# A nanobody against Mesorhizobium ribosome-binding factor A

An aspartate on a target helix sits at the heart of this site, met by a lysine, an asparagine, a tyrosine and a phenylalanine from the starting nanobody. The target is ribosome-binding factor A from an unclassified Mesorhizobium, possibly just one domain of it. All structures and outcomes here are computed, so real binding may differ.

Target sequence: MVADEKVKSAISKVVRDKIHSGKILNVVVNRDTTTDGDNILNVYVIFDSKNNKIDARETIGITRQVRNNLSEIGEDSFPIFFYVAKSEAGDLAEAK

Starting nanobody: QVQLVESGGGLVQPGGSLRLSCAASGFTFTDYKMNWYRQVPGQGLEWVTSIKSDGTANYADSVKGRFTVSRDNPKSTVSLQMNSLKPEDTGVYYCMAFNYDSPNGFHWGQGTQVTVSS

Modelled complex:
């Protein structure tokens, strides 16, 4: 299992490179499995923006690039992204 | 193995009530702050309420006065009483357990659908 800090760093690099319609405050990662036993990463992208939204066009290609970066460090889990505005994040804003 | 299982969702008319329940297992329940989140498909997650192990509750402004969260520590359950439901309350409701001090210190349930429609 690849160290969680390396996984967070690999994902954060892509998200911060692609998303500019909001300020990325944190990237929170939670390991999980599907009911079929496939390994996934639940990725919570906590952002700040005036209208609590990011431009969805900026997210095009994020999954592919993140998968490439994760593969380079030996992480094969599939990333699933949730974009969460700071004002609506609750305890997710506090997660390490 | 950590499990959070939500129940109690359904279809209800505006102005109606529902009570959601979340059964927890596989961790020390009293070490965790319990949360409810909701999501309409294709939209972001929205925090609804939280309750600390001592029973202290907090609510999003959109639900204050209408929703009441409670927990039963001996039974490892958290409940959400939802009154005066509106169409904008429609969504999948997720139970979430959070421990600030734990690595990977949060866990999600599978969700239960709440639909408020005429």
């Amino acid at each position: 299992m690849v160290a969680d800090e390396k996984v967070k760093s690999a994902i954060s690099k892509v998200v911060r490179d692609k998303i500019h319609s909001g300020k990325i405050l944190n990237v929170v990662v939670n390991r999980d499995t599907t009911t079929d036993g496939d390994n996934i990463l639940n990725v919570y992208v906590i952002f700040d923006s005036k209208n609590n939204k990011i431009d969805a066009r900026e997210t095009i290609g994020i999954t592919r690039q993140v998968r490439n970066n994760l593969s380079e460090i030996g992480e094969d889990s599939f990333p699933i992204f949730f974009y969460v505005a700071k004002s609506e994040a609750g305890d997710l804003a506090e997660a390490k | 193995q950590v499990q959070l299982v939500e129940s109690g969702g359904g279809l209800v008319q505006p102005g109606g009530s529902l009570r959601l329940s979340c059964a927890a297992s596989g961790f020390t329940f009293t070490d965790y702050k319990m949360n409810w989140y909701r999501q309409v498909p294709g939209q972001g997650l929205e925090w609804v309420t939280s309750i600390k192990s001592d029973g202290t509750a907090n609510y999003a402004d959109s639900v204050k006065g209408r929703f009441t969260v409670s927990r039963d520590n001996p039974k490892s359950t958290v409940s959400l009483q939802m009154n005066s439901l509106k169409p904008e309350d429609t969504g999948v409701y997720y139970c979430m357990a959070f421990n600030y001090d734990s690595p990977n210190g949060f866990h999600w349930g599978q969700g239960t659908q709440v639909t408020v429609s005429s």

Numbering is sequential along each chain and follows no antibody scheme. Every substitution is in the nanobody, and each mutant is built on and compared with the incumbent, the best design so far.

## p.Asn58Asp

The p.Asn58Asp substitution in CDR2 is predicted to strengthen binding, and the mutant becomes the incumbent. Neither the amide nor the carboxylate touches the target consistently, so contacts do not explain the gain.

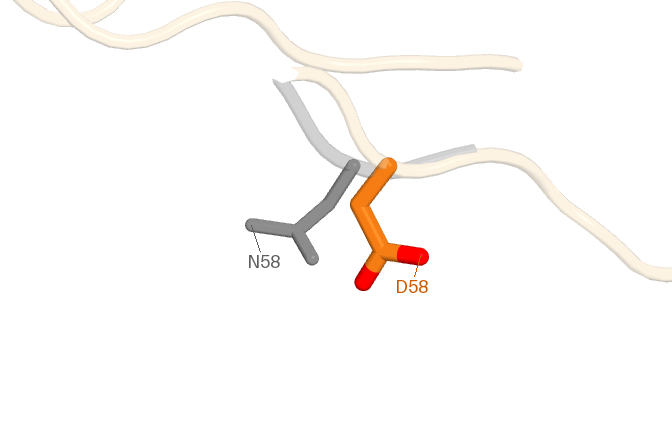
Position 58 in p.Asn58Asp, with the old side chain gray and the new one orange; target residues, blue in these close-ups, are too distant to appear. Here and below, any dashes link polar atoms that lie close in one sampled model; the description keeps to bonds found in a majority of the models.

## p.Lys33Met, p.Phe98Ser and p.Asp101Ser

Together, p.Lys33Met, p.Phe98Ser and p.Asp101Ser greatly reduce predicted binding. In the incumbent, CDR1 Lys33 forms a salt bridge with target Asp91. In CDR3, Phe98 lies against target Asp91, Glu94 and Ala95, while Asp101 grazes target Lys96. The mutant has no reliable binding geometry, and the loss cannot be assigned to one substitution.

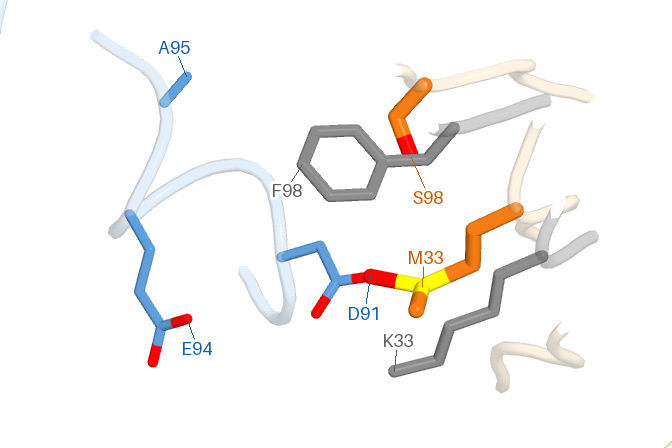
p.Phe98Ser and p.Lys33Met beside target Asp91, Glu94 and Ala95.

## p.Lys33Phe

The p.Lys33Phe mutant is expected to be a much weaker binder. Its placement on the target is uncertain. A bulky ring can neither pair with the charge of target Asp91 nor donate a conventional hydrogen bond, which may explain the loss.

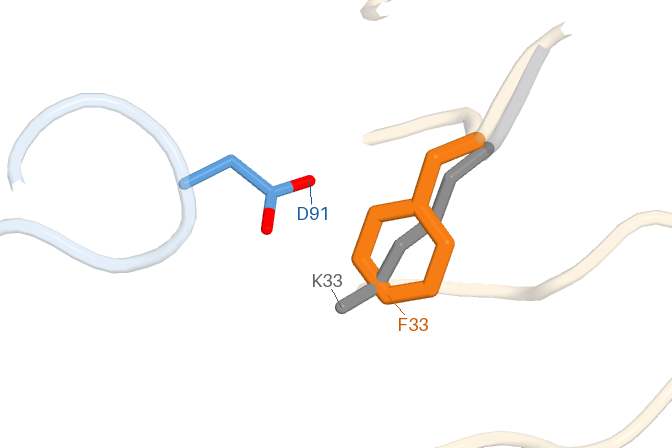
p.Lys33Phe laid onto the incumbent's pose, near target Asp91.

## p.Met96Ile

In CDR3, p.Met96Ile is computed to be highly unfavorable. Met96 rests against target Leu92, whereas the mutant yields no dependable complex. Both residues are hydrophobic, so shape may be responsible: isoleucine branches near the backbone, while methionine is slender and flexible.

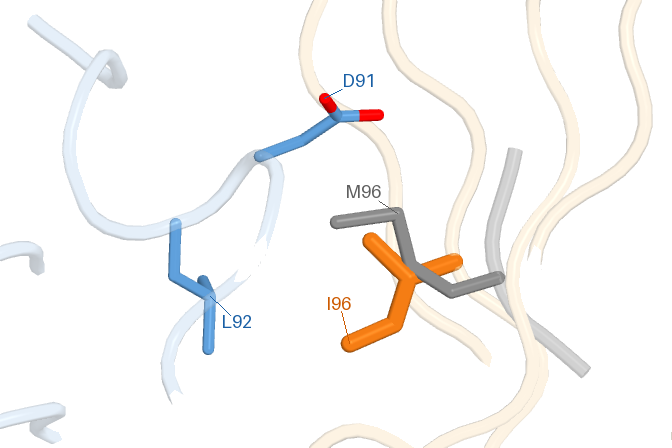
p.Met96Ile with target Asp91 and Leu92.

## p.Tyr100Lys, p.Asp101Tyr and p.Phe106Leu

Predicted binding is improved by the CDR3 combination p.Tyr100Lys, p.Asp101Tyr and p.Phe106Leu, and all three carry forward. Tyr100 lies against target Glu94 and Lys96 and hydrogen-bonds to the latter through backbone; Lys100 only brushes them. Tyr101 gives up the faint contact of Asp101 with target Lys96. Phe106 covers target Val28, Asn30, Tyr44 and Ala95, whereas Leu106 lightly touches Val28, Asn30, Leu92 and Ala95.

Nanobody Trp108 gains contact with target Asn30, and Met96 loses target Leu92. These mostly lighter contacts do not account for the improvement. Greater positive charge near an acidic helix may help, but no substitution is isolated.

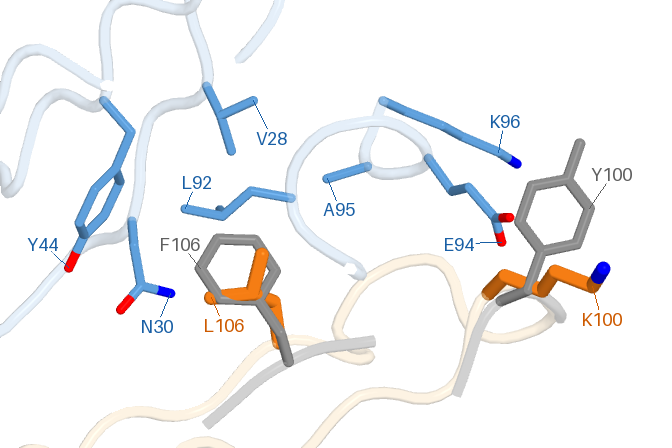
p.Phe106Leu and p.Tyr100Lys among target Val28, Asn30, Tyr44, Leu92, Glu94, Ala95 and Lys96.

## p.Phe98Met with Leu106

The p.Phe98Met substitution is predicted to destabilize the complex severely. Phe98 spans target Asp91, Glu94 and Ala95, while the mutant cannot be placed with confidence. A flexible chain may be a poor replacement for a flat, rigid ring on this helix.

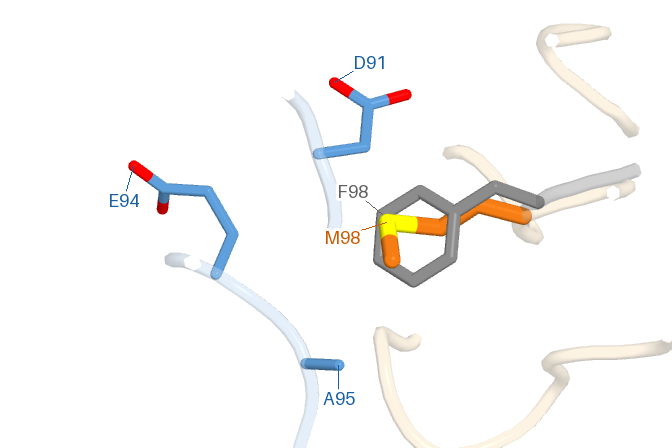
p.Phe98Met facing target Asp91, Glu94 and Ala95.

## p.Leu106Met

With p.Leu106Met, the nanobody is expected to be a stronger binder, and this mutant takes over as incumbent. The glancing contacts of leucine give way to firm packing against target Val28 and Asn30. The longer, unbranched side chain plausibly reaches this strand more easily.

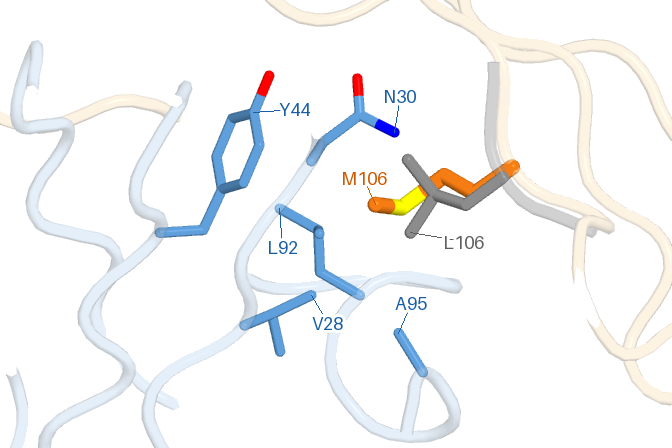
p.Leu106Met near target Val28, Asn30, Tyr44, Leu92 and Ala95.

## p.Lys33Ser

Predicted binding drops sharply with p.Lys33Ser. Serine hydrogen-bonds to target Asp91, but the salt bridge and packing of lysine are gone. A short hydroxyl side chain appears insufficient here.

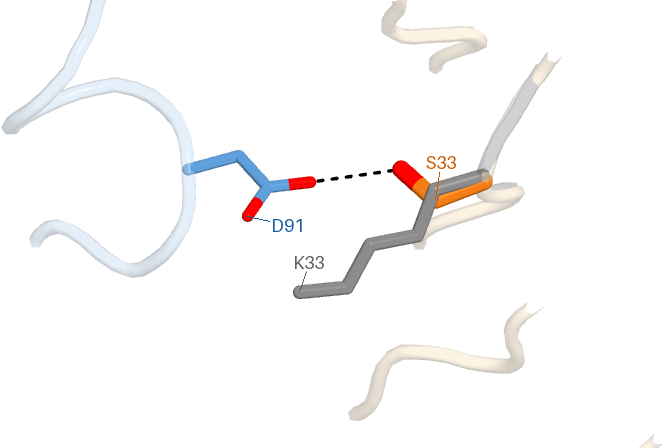
p.Lys33Ser next to target Asp91.

## p.Phe98Arg

The p.Phe98Arg substitution is computed to be strongly unfavorable. Yet arginine keeps contact with target Asp91, Glu94 and Ala95, adds a salt bridge to Asp91, and hydrogen-bonds to the backbone of Asp91 and Glu94. Nanobody Met106 also gains target Leu92. These contacts do not explain the loss. The cost of desolvating a charge next to nanobody Lys33 may outweigh them.

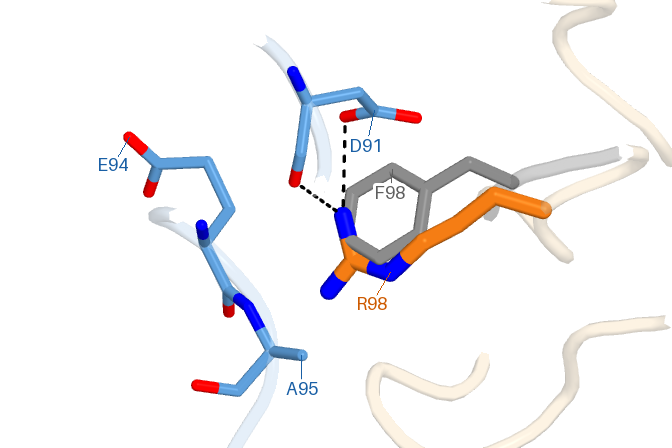
p.Phe98Arg against target Asp91, Glu94 and Ala95.

## p.Lys33Asn

Predicted binding is essentially unchanged by p.Lys33Asn, and the incumbent keeps Lys33. Asparagine replaces the salt bridge with a hydrogen bond to target Asp91, so a positive charge seems dispensable. Serine makes such a bond too, so contacts alone do not distinguish them; the amide may offer better reach or geometry.

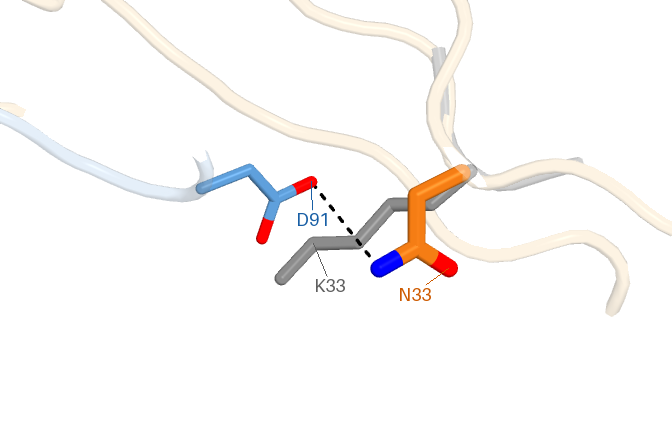
p.Lys33Asn alongside target Asp91.

## p.Phe98Met with Met106

On the Met106 background, p.Phe98Met is again predicted to weaken binding greatly. This time the model places the methionine, which touches target Asp91 and Ala95 but misses Glu94. It appears to cover less of the helix than the ring does.

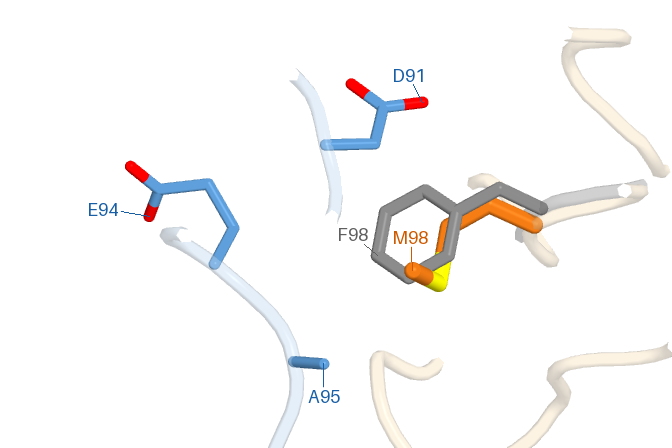
p.Phe98Met with target Asp91, Glu94 and Ala95.

## p.Phe98Thr

The p.Phe98Thr mutant is expected to be a far weaker binder. No trustworthy arrangement of the complex emerges. Small, polar threonine probably cannot replace the ring's broad contact with target Asp91, Glu94 and Ala95.

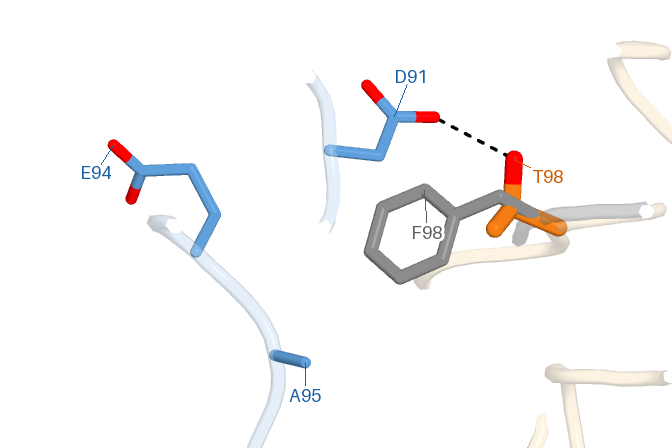
p.Phe98Thr near target Asp91, Glu94 and Ala95.

## p.Lys33Arg, p.Phe98Trp and p.Met106Asp

Combining p.Lys33Arg, p.Phe98Trp and p.Met106Asp is predicted to destabilize the complex markedly. The binding geometry becomes uncertain. Larger side chains could crowd target Asp91, and a carboxylate may suit target Val28 poorly, but these effects cannot be separated.

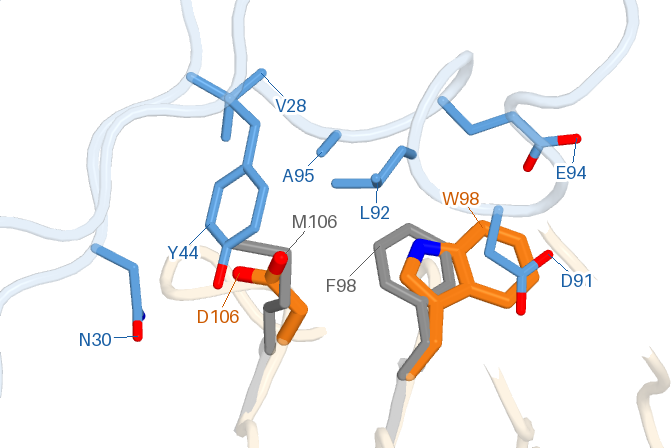
p.Phe98Trp and p.Met106Asp laid onto the incumbent's pose, near target Val28, Asn30, Asp91, Glu94 and Ala95.

## p.Met106Gly

Predicted binding is reduced by p.Met106Gly. Packing against target Val28 and Asn30 disappears, while nanobody Gly106 and Asn104 each gain a backbone hydrogen bond with Asn30. These bonds apparently do not make up for the missing side chain, and glycine may also loosen the loop.

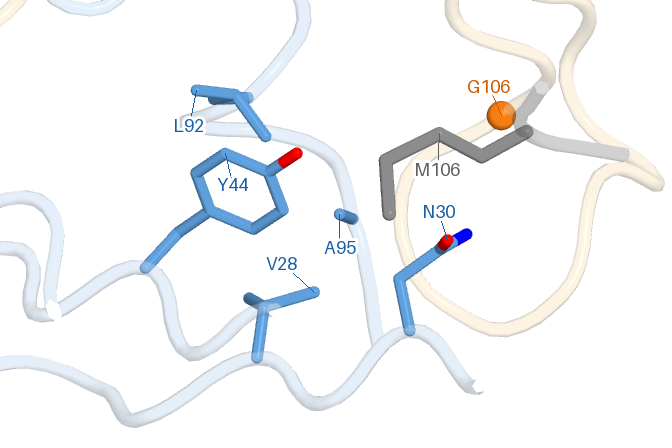
p.Met106Gly by target Val28, Asn30, Tyr44, Leu92 and Ala95.

## p.Lys33Arg, p.Asn35Asp and p.Phe98His

The set p.Lys33Arg, p.Asn35Asp and p.Phe98His is computed to be very unfavorable. All three original residues touch target Asp91, with CDR1 Asn35 providing a hydrogen bond, and the mutant has no well-defined position. Repulsion between nanobody Asp35 and target Asp91 is plausible, though not tested alone.

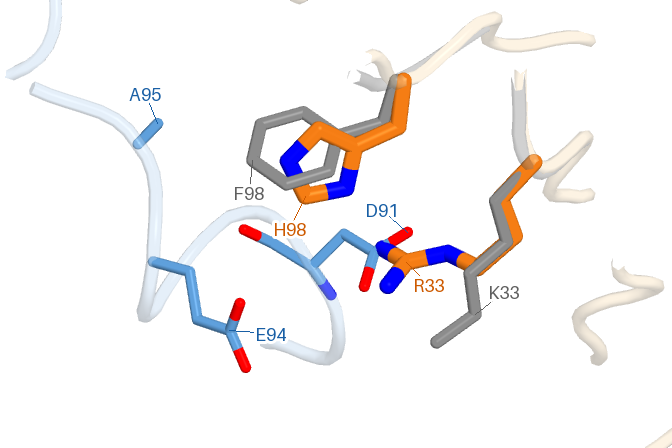
p.Phe98His and p.Lys33Arg laid onto the incumbent's pose, beside target Asp91, Glu94 and Ala95.

## p.Asn35Lys

The p.Asn35Lys substitution is predicted to weaken binding drastically. Asn35 nestles against target Asp91 and hydrogen-bonds to it, while the lysine mutant docks unreliably. Despite its complementary charge, lysine may be too long for the space.

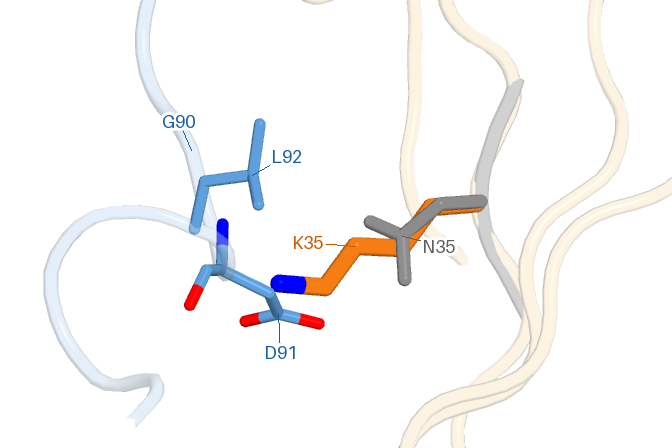
p.Asn35Lys laid onto the incumbent's pose, near target Gly90, Asp91 and Leu92.

## p.Phe98Leu

Predicted binding is much reduced with p.Phe98Leu. Like methionine, leucine retains target Asp91 and Ala95 but loses Glu94. Hydrophobicity alone seems unable to stand in for the ring.

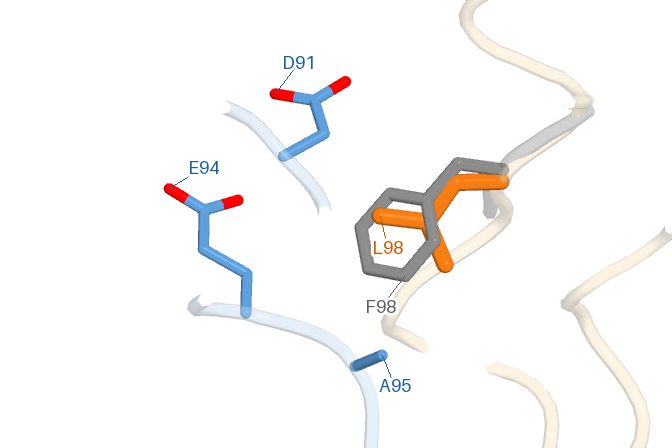
p.Phe98Leu facing target Asp91, Glu94 and Ala95.

## p.Phe98Ile

The p.Phe98Ile mutant is expected to be a weaker binder. Isoleucine touches only target Asp91, and nanobody Asn35 loses its packing against that residue. The predicted penalty is nevertheless smaller than with leucine or methionine, an ordering the contacts leave unexplained.

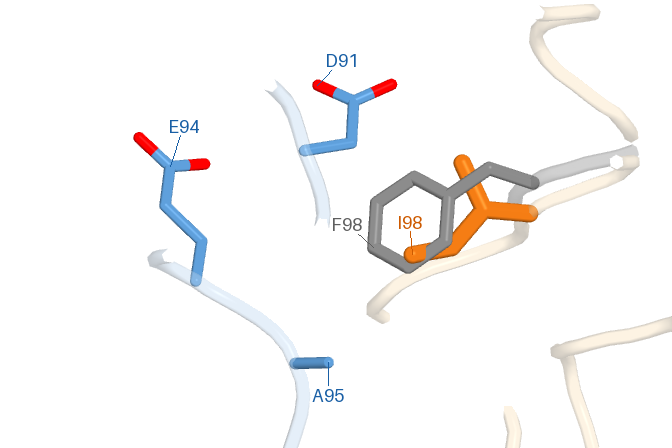
p.Phe98Ile with target Asp91, Glu94 and Ala95.

## The resulting design

The best design carries p.Asn58Asp, p.Tyr100Lys, p.Asp101Tyr and p.Phe106Met, the last reached by way of leucine. It is expected to be a much stronger binder than the starting nanobody, and its interface is modelled with confidence.

Final nanobody: QVQLVESGGGLVQPGGSLRLSCAASGFTFTDYKMNWYRQVPGQGLEWVTSIKSDGTADYADSVKGRFTVSRDNPKSTVSLQMNSLKPEDTGVYYCMAFNKYSPNGMHWGQGTQVTVSS

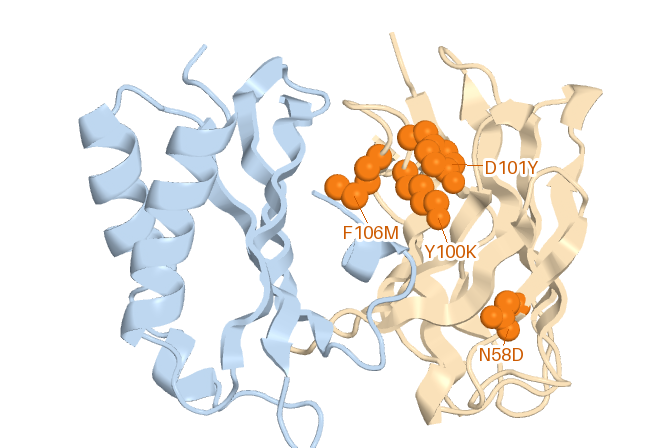
The whole final complex, with the target pale blue, the nanobody pale orange and side chains that differ from the start as orange spheres.

## What this target wants

The predictions favor a closely fitted surround for target Asp91. Nanobody position 33 takes lysine or asparagine, but serine and phenylalanine fare badly. Position 35 favors its compact asparagine over lysine. Position 98 favors phenylalanine across target Asp91, Glu94 and Ala95; every single replacement tried lowers predicted binding, even arginine with its extra bonds. Other aromatic residues appear there only in combinations.

At nanobody position 106, the predictions favor methionine over leucine or glycine for packing against target Val28 and Asn30. They also favor Met96 over isoleucine and Asp58 over asparagine, although neither contacts the target steadily in the final model. Nanobody Lys100 forms a salt bridge with target Glu94 in that model, but its individual contribution is unknown.

The unaltered framework supplies the rest. Nanobody Tyr37 hydrogen-bonds to the backbone of target Ala89, Asp91 and Leu92, and Trp108 meets target Tyr44 and Leu92. Nanobody Leu45 lies against target Tyr44, Phe82 and Val84, while Leu45 and Trp47 form backbone hydrogen bonds with target Tyr83 and Glu88, respectively. Overall, the predictions favor preserving shape and packing, and avoiding the assumption that an extra charge or hydrogen bond can replace them.